# Tuning a nanobody against EthD

The target was ethyl tert-butyl ether degradation protein EthD, from Microbacteriaceae.

Target sequence: MNAGVPTGEVIIAFLNAVEGKEDEFNQWYTEQHLPEVVRLDGILAARRYALPAALRGHLPYSYATIYEIEGSAAEAMQRIHTAEYESHSDALDVSSMLMSPFEPFGVAVLPR

Starting nanobody, numbered sequentially along the chain: EVQLVESGGGLVQAGGSLRLSCVASGIKLNAGPVAWYRQPPGNERDWVATILLGSTYYADSVKGRFTVSRDNAKNTLYLQMNSLEPEDTATYYCWDGLYFIWGQGTLVTVSS

Here is the predicted structure of the unmutated complex.
């Protein structure tokens, strides 16, 4: 049992909001976009992360999302990118966004 | 073999139009974000347009003049460039955000 440790493939995204639109971006992404994404086949969960305020401006990304995947993350990427979404936002900075599938590498390392 | 091959560049008068193509082999362009970038002579590579999550996004400098599109059956990304200005002179590159690969580029020269 690997409570709290993903055992399958994941998708990791690194994101910024368009300058001055962080509230709009965060509201849209959390309340509208991610609920649509997790209904797609093979998406088990999505969890958002934010850089602590003190680190913003020192690293190239302010936000991250980890998607837990059932089956192939590469196929899930296709479903995410070809789905028809009801909501949109101009507040996501698409020029700096990275999004990539990852496969498990080795076994989980747990505390004794 | 994974490749992105751009074509359609050339010399054009200001106010003119060009359509660029980027044909992918060895990968599918609908599995992640895809984009056009450009590198003006002696400058860094700048973002132009992206297809992400079923939507299109544009740099402010090209909005209303350029249109990005994708034909999944032909595995081809397009950039329709209208109302070209001398400042659009650059080598244009196709980019795939799943595999993080670039094409070789196609030169666009806009004369006064």
């Amino acid at each position: 049992m690997n409570a709290g440790v993903p055992t399958g493939e994941v998708i990791i995204a690194f994101l910024n909001a368009v300058e001055g639109k962080e509230d709009e971006f965060n509201q849209w992404y959390t309340e509208q976009h991610l609920p649509e994404v997790v209904r797609l086949d093979g998406i088990l969960a999505a969890r958002r992360y934010a850089l602590p305020a003190a680190l913003r401006g020192h690293l190239p990304y302010s936000y991250a999302t980890i998607y837990e995947i059932e089956g192939s993350a590469a196929e899930a990427m296709q479903r995410i990118h070809t789905a028809e979404y009801e909501s949109h936002s101009d507040a996501l900075d698409v020029s700096s966004m990275l999004m990539s599938p990852f496969e498990p590498f080795g076994v989980a390392v747990l505390p004794r | 073999e994974v490749q992105l091959v751009e074509s359609g560049g050339g010399l054009v008068q200001a106010g003119g139009s060009l359509r660029l193509s980027c044909v992918a082999s060895g990968i599918k362009l609908n599995a992640g974000p895809v984009a056009w970038y450009r590198q003006p002579p002696g400058n860094e590579r700048d973002w132009v347009a992206t297809i992400l999550l079923g939507s299109t996004y544009y740099a402010d400098s090209v909005k209303g003049r350029f249109t990005v599109s994708r034909d999944n059956a032909k595995n081809t990304l397009y950039l329709q460039m209208n109302s070209l200005e001398p400042e659009d002179t650059a080598t244009y590159y196709c980019w795939d955000g799943l595999y993080f690969i670039w094409g070789q580029g196609t030169l666009v020269t806009v004369s006064s």

Every structure and binding effect described here was predicted by computation, not measured.

## Trial 1: L52A, G54Q, L98N

Combining L52A and G54Q in CDR2 with L98N in CDR3 was predicted to weaken binding. Neither this variant nor the starting design settled into a reliable pose, so contacts could not explain the difference. The starting design remained the current lead.

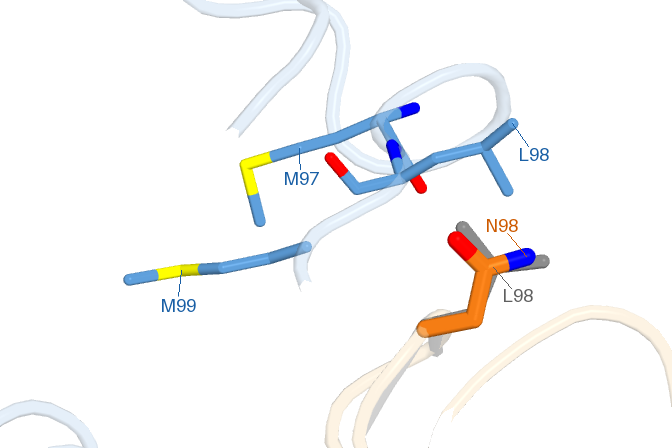
L98N near target Met97, Leu98 and Met99, with the old binder overlaid on the new pose (old side chain gray, new orange, target blue). Only one of the repeated predictions is pictured each time, with dashes for its possible hydrogen bonds; the description keeps to bonds found in a majority of the models.

## Trial 2: S55Y

With S55Y in CDR2, the modelled interaction got stronger. A defined pose emerged, with Tyr55 against target Trp28, His33, Tyr85, Ser87 and His88, hydrogen bonding to His33 and the Ser87 backbone. Its ring and hydroxyl probably reached a patch that serine could not. This became the current lead.

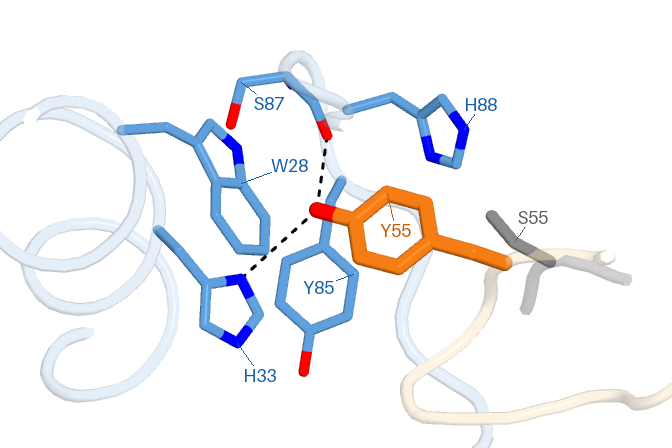
S55Y with target Trp28, His33, Tyr85, Ser87 and His88.

## Trial 3: P33L, Y55R, Y57V

The variant carrying P33L in CDR1 plus Y55R and Y57V in CDR2 was expected to be a much weaker binder. Its pose became uncertain. Binder Pro33 had only grazed target His81, but the mutations also removed the Tyr55 ring and Tyr57, which had rested on target His88 and Val94. No single mutation could be blamed.

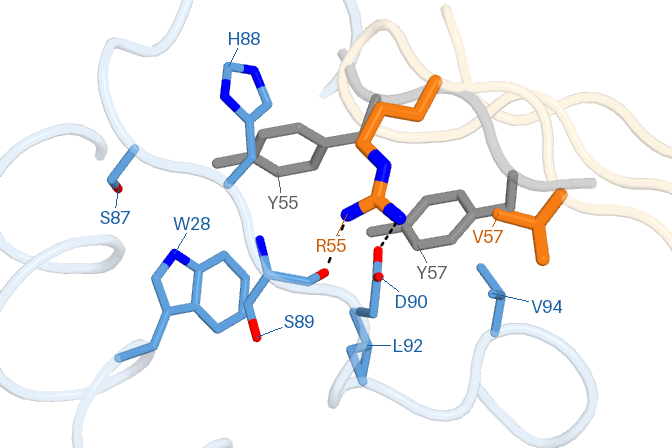
Y55R and Y57V near target Trp28, His88, Leu92 and Val94.

## Trial 4: L52A

On its own, L52A in CDR2 was predicted to strengthen binding greatly. Leu52 had pressed against target Val94 and Met97, whereas alanine only brushed them and His81. Binder Pro33 now packed against target His81 and Met97, and framework Trp47 against target Ser95, although both CDR2 tyrosines gave up some contacts. The smaller side chain apparently let the surfaces seat better. L52A joined S55Y in the current lead.

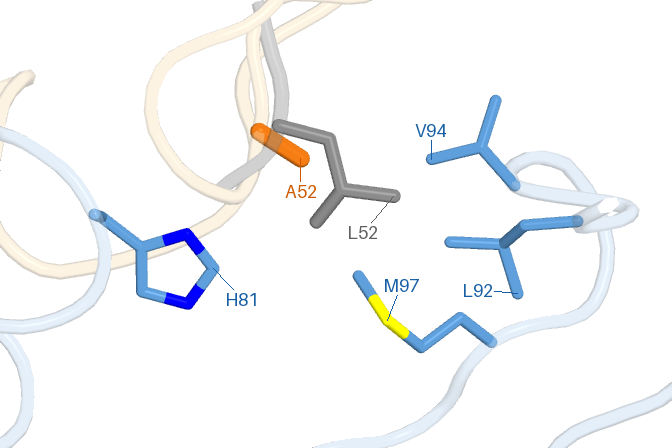
L52A with target His81, Leu92, Val94 and Met97.

## Trial 5: G54R

G54R in CDR2 made the modelled interaction far weaker. Gly54 had formed a backbone-to-backbone hydrogen bond with target His81, and with arginine no dependable pose remained. That close approach may leave little room for a side chain, or require a backbone shape that favors glycine.

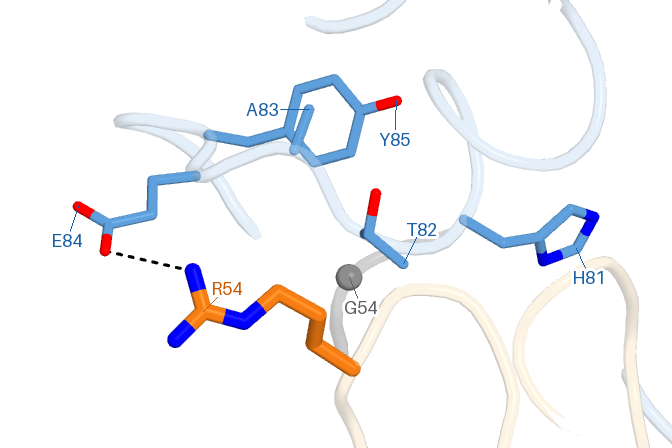
G54R beside target His81, Thr82, Ala83, Glu84 and Tyr85.

## Trial 6: L53R

A large drop in predicted binding followed L53R in CDR2. Leu53 had nestled against target His33, His81 and Met97, with its backbone hydrogen bonded to His81. Arginine kept that bond and added others to target Tyr29, His33 and Tyr67, but binder Trp47 and Tyr57 lost contact with target Ser95 and Leu92, respectively. The new bonds may not have repaid the cost of placing a charge among aromatic residues and methionines.

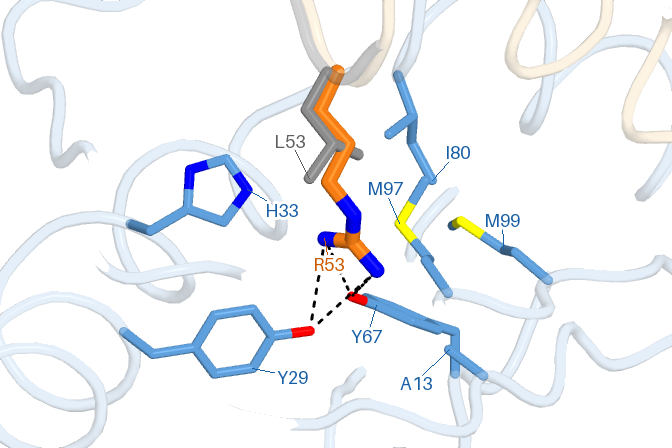
L53R with target Tyr29, His33, Tyr67, Met97 and Met99.

## Trial 7: L53I

L53I was expected to give a weaker binder. Isoleucine preserved the backbone hydrogen bond and the contacts with target His33 and Met97, but no longer packed against His81. Binder Tyr57 also lost target Leu92. Since isoleucine branches closer to the backbone than leucine, shape seemed to matter here alongside hydrophobicity.

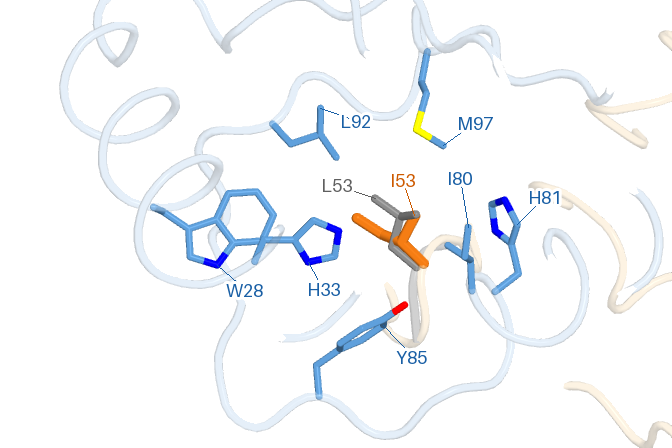
L53I with target His33, His81, Leu92 and Met97.

## Trial 8: N30G, A31N, L53R

Pairing the CDR1 mutations N30G and A31N with L53R was predicted to weaken binding sharply. The model found no convincing pose. Asn30 had hydrogen bonded to target Gln78 and lain against it and Thr82, while Ala31 had skimmed that helix. L53R had already fared poorly alone, so the CDR1 contribution was unclear.

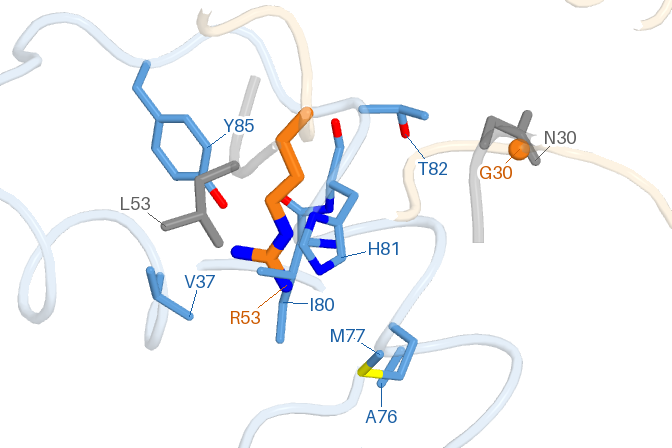
L53R and N30G near target Met77, Ile80, His81 and Thr82, with the variant overlaid on the earlier design's pose.

## Trial 9: A52Y

The modelled interaction became much weaker with A52Y. Tyrosine packed against target His81, Leu92 and Met97, making more contact than alanine had. However, binder Leu53 left target His33, and both Leu53 and Gly54 lost their backbone hydrogen bonds to His81. The ring probably wedged the loop out of position, consistent with the earlier preference for alanine over leucine.

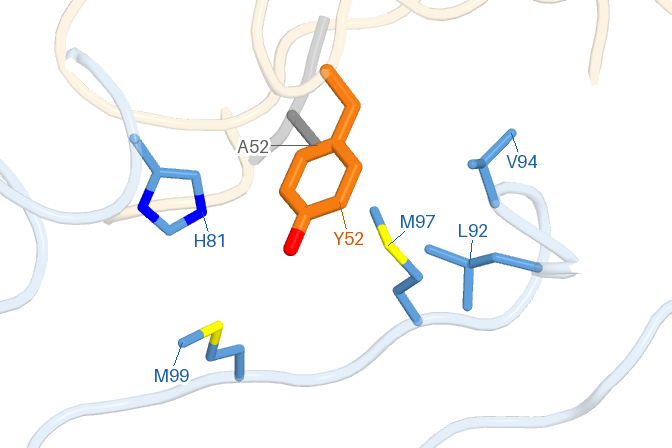
A52Y with target His81, Leu92, Val94 and Met97.

## Trial 10: L98Q

L98Q in CDR3 was predicted to weaken binding. The binder's Leu98 had lightly touched target Met77, Met99, Ser100 and Pro101, and glutamine retained only a faint contact with Pro101. This largely nonpolar patch likely suited leucine better than a polar amide.

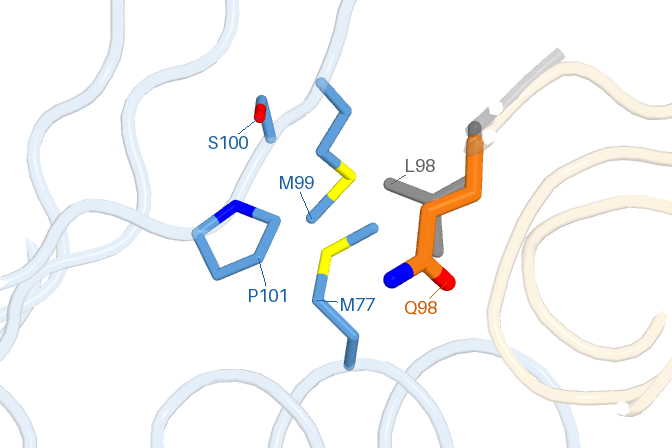
Binder L98Q with target Met77, Met99, Ser100 and Pro101.

## Trial 11: G32I

With G32I in CDR1, the nanobody was expected to be a weaker binder. Gly32 had sat just within reach of target Met77 and His81, yet the larger isoleucine made no lasting contact. Binder Ala31 gained packing against target Gln78, but Asn30 lost its packing on that helix and Pro33 lost target Met97. The mutation may have reshaped the loop.

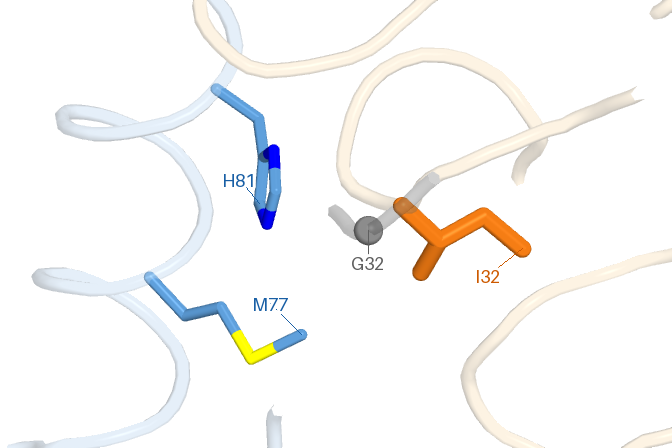
G32I near target Met77 and His81.

## Trial 12: Y55V

Y55V weakened the modelled interaction considerably. In the current lead, Tyr55 hydrogen bonded to target His88 and Asp90 and leaned on His88. Valine kept only the packing, while binder Pro33 lost target His81 and Tyr57 lost target Leu92. The missing bonds, an awkward fit of the branched side chain, or both could have been responsible.

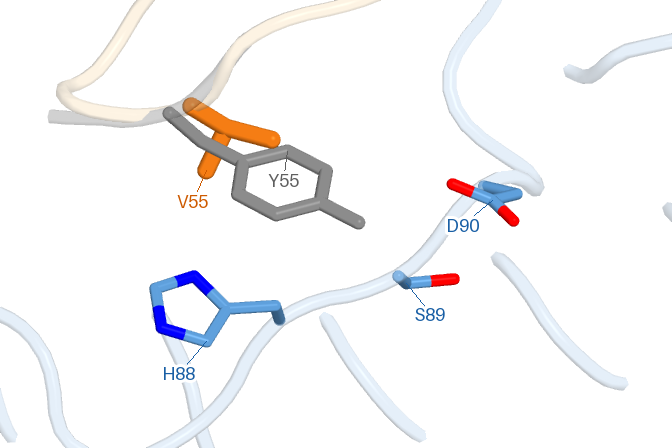
Y55V with target His88, Ser89 and Asp90.

## Trial 13: F100H

F100H in CDR3 left predicted binding essentially unchanged. Phe100 had rested on the target's Leu98, which histidine only grazed, while the binder's own Leu98 gained packing against target Met77. These shifts may have offset each other. The current lead kept phenylalanine.

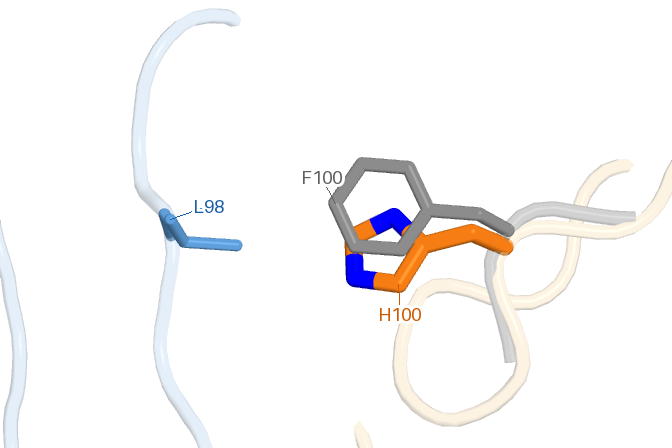
F100H beside the target's Leu98.

## Trial 14: N30I, A31G, Y55A

Together, N30I, A31G and Y55A were predicted to strengthen binding. Ile30 gave up asparagine's hydrogen bond but still packed against target Gln78 and Thr82, plausibly offering their carbon atoms a more hydrophobic partner. Gly31 stayed lightly in touch with target Met77 and Gln78.

Ala55 lost both of tyrosine's hydrogen bonds and just brushed target His88, and binder Tyr57 lost target Leu92. Those bonds were therefore dispensable in this combination, though the contacts did not explain the gain and no mutation could take individual credit. All three entered the current lead.

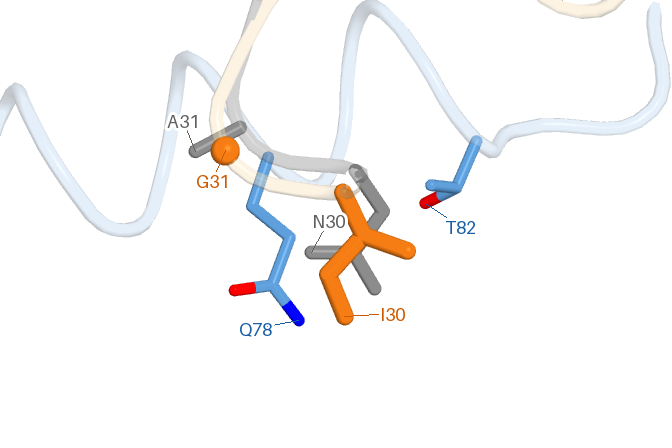
N30I and A31G with target Gln78 and Thr82.

## Trial 15: L98Q

Applied to the updated lead, L98Q again made the modelled interaction weaker. Binder Leu98 now packed against target Pro101, whereas glutamine merely skimmed target Met77. Losing a nonpolar contact with the proline ring was the likely cost.

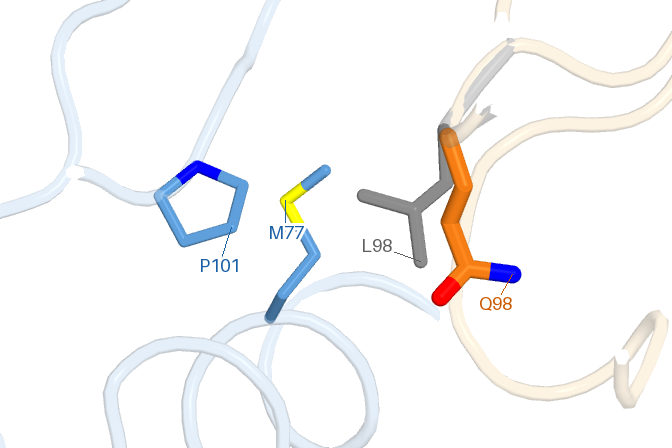
Binder L98Q with target Met77 and Pro101.

## Trial 16: L53D

L53D was expected to produce a far weaker binder. Leu53 had packed against target His33 and His81 and donated or accepted a backbone hydrogen bond at His81, but aspartate left no reliable pose. A short, charged side chain was probably a poor substitute in a site that had also disfavored arginine.

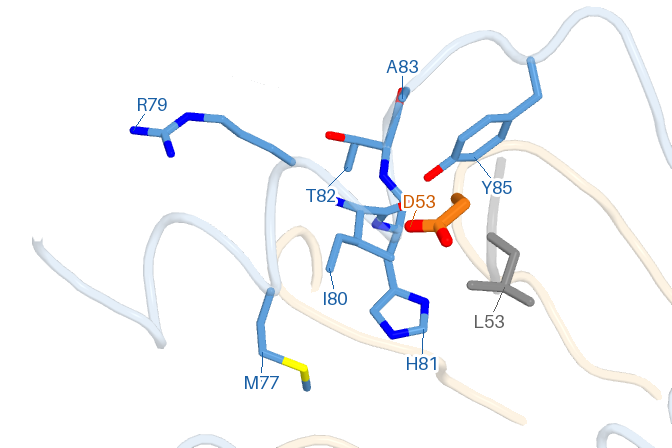
L53D near target Ile80, His81 and Tyr85, with the variant overlaid on the earlier design's pose.

## What the predictions favor against EthD

The best design came from trial 14 and differed from the start by N30I, A31G, L52A and S55A. It had a confidently modelled interface and was expected to be a much stronger binder.

Final sequence: EVQLVESGGGLVQAGGSLRLSCVASGIKLIGGPVAWYRQPPGNERDWVATIALGATYYADSVKGRFTVSRDNAKNTLYLQMNSLEPEDTATYYCWDGLYFIWGQGTLVTVSS

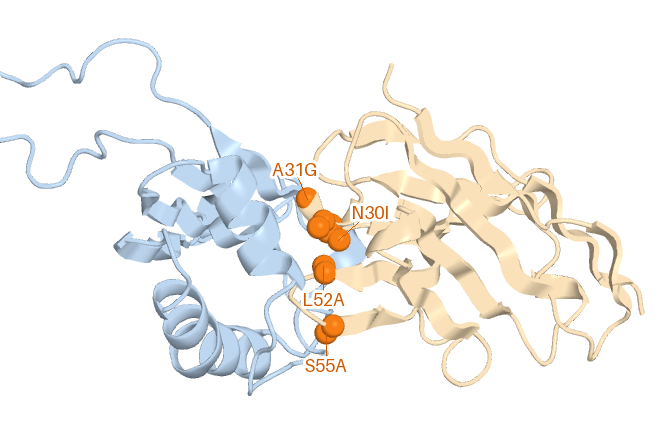
The final complex, with the target pale blue, the binder pale orange and side chains that differ from the start as orange spheres.

The predictions favor a CDR2 fitted closely around target His81: a small alanine at binder position 52, leucine at 53 against target His33 and His81, and glycine at 54. The backbones of the latter two hydrogen bond to His81.

Mostly hydrophobic side chains surround that center. Binder Ile30 meets target Gln78 and Thr82, Pro33 meets target His81 and Met97, and Trp47, Thr50 and Tyr57 gather on target Val94. In CDR3, leucine suits position 98 against target Pro101, while position 100, facing the target's Leu98, accepts phenylalanine or histidine. Position 55 depends on context: tyrosine established a pose, and alanine served alongside the CDR1 mutations.

The models argue against bulk at binder positions 32, 52 and 54, charge or isoleucine at 53, valine at 55 and glutamine at 98. Here, preserving the fit around target His81 appeared to matter more than adding contacts.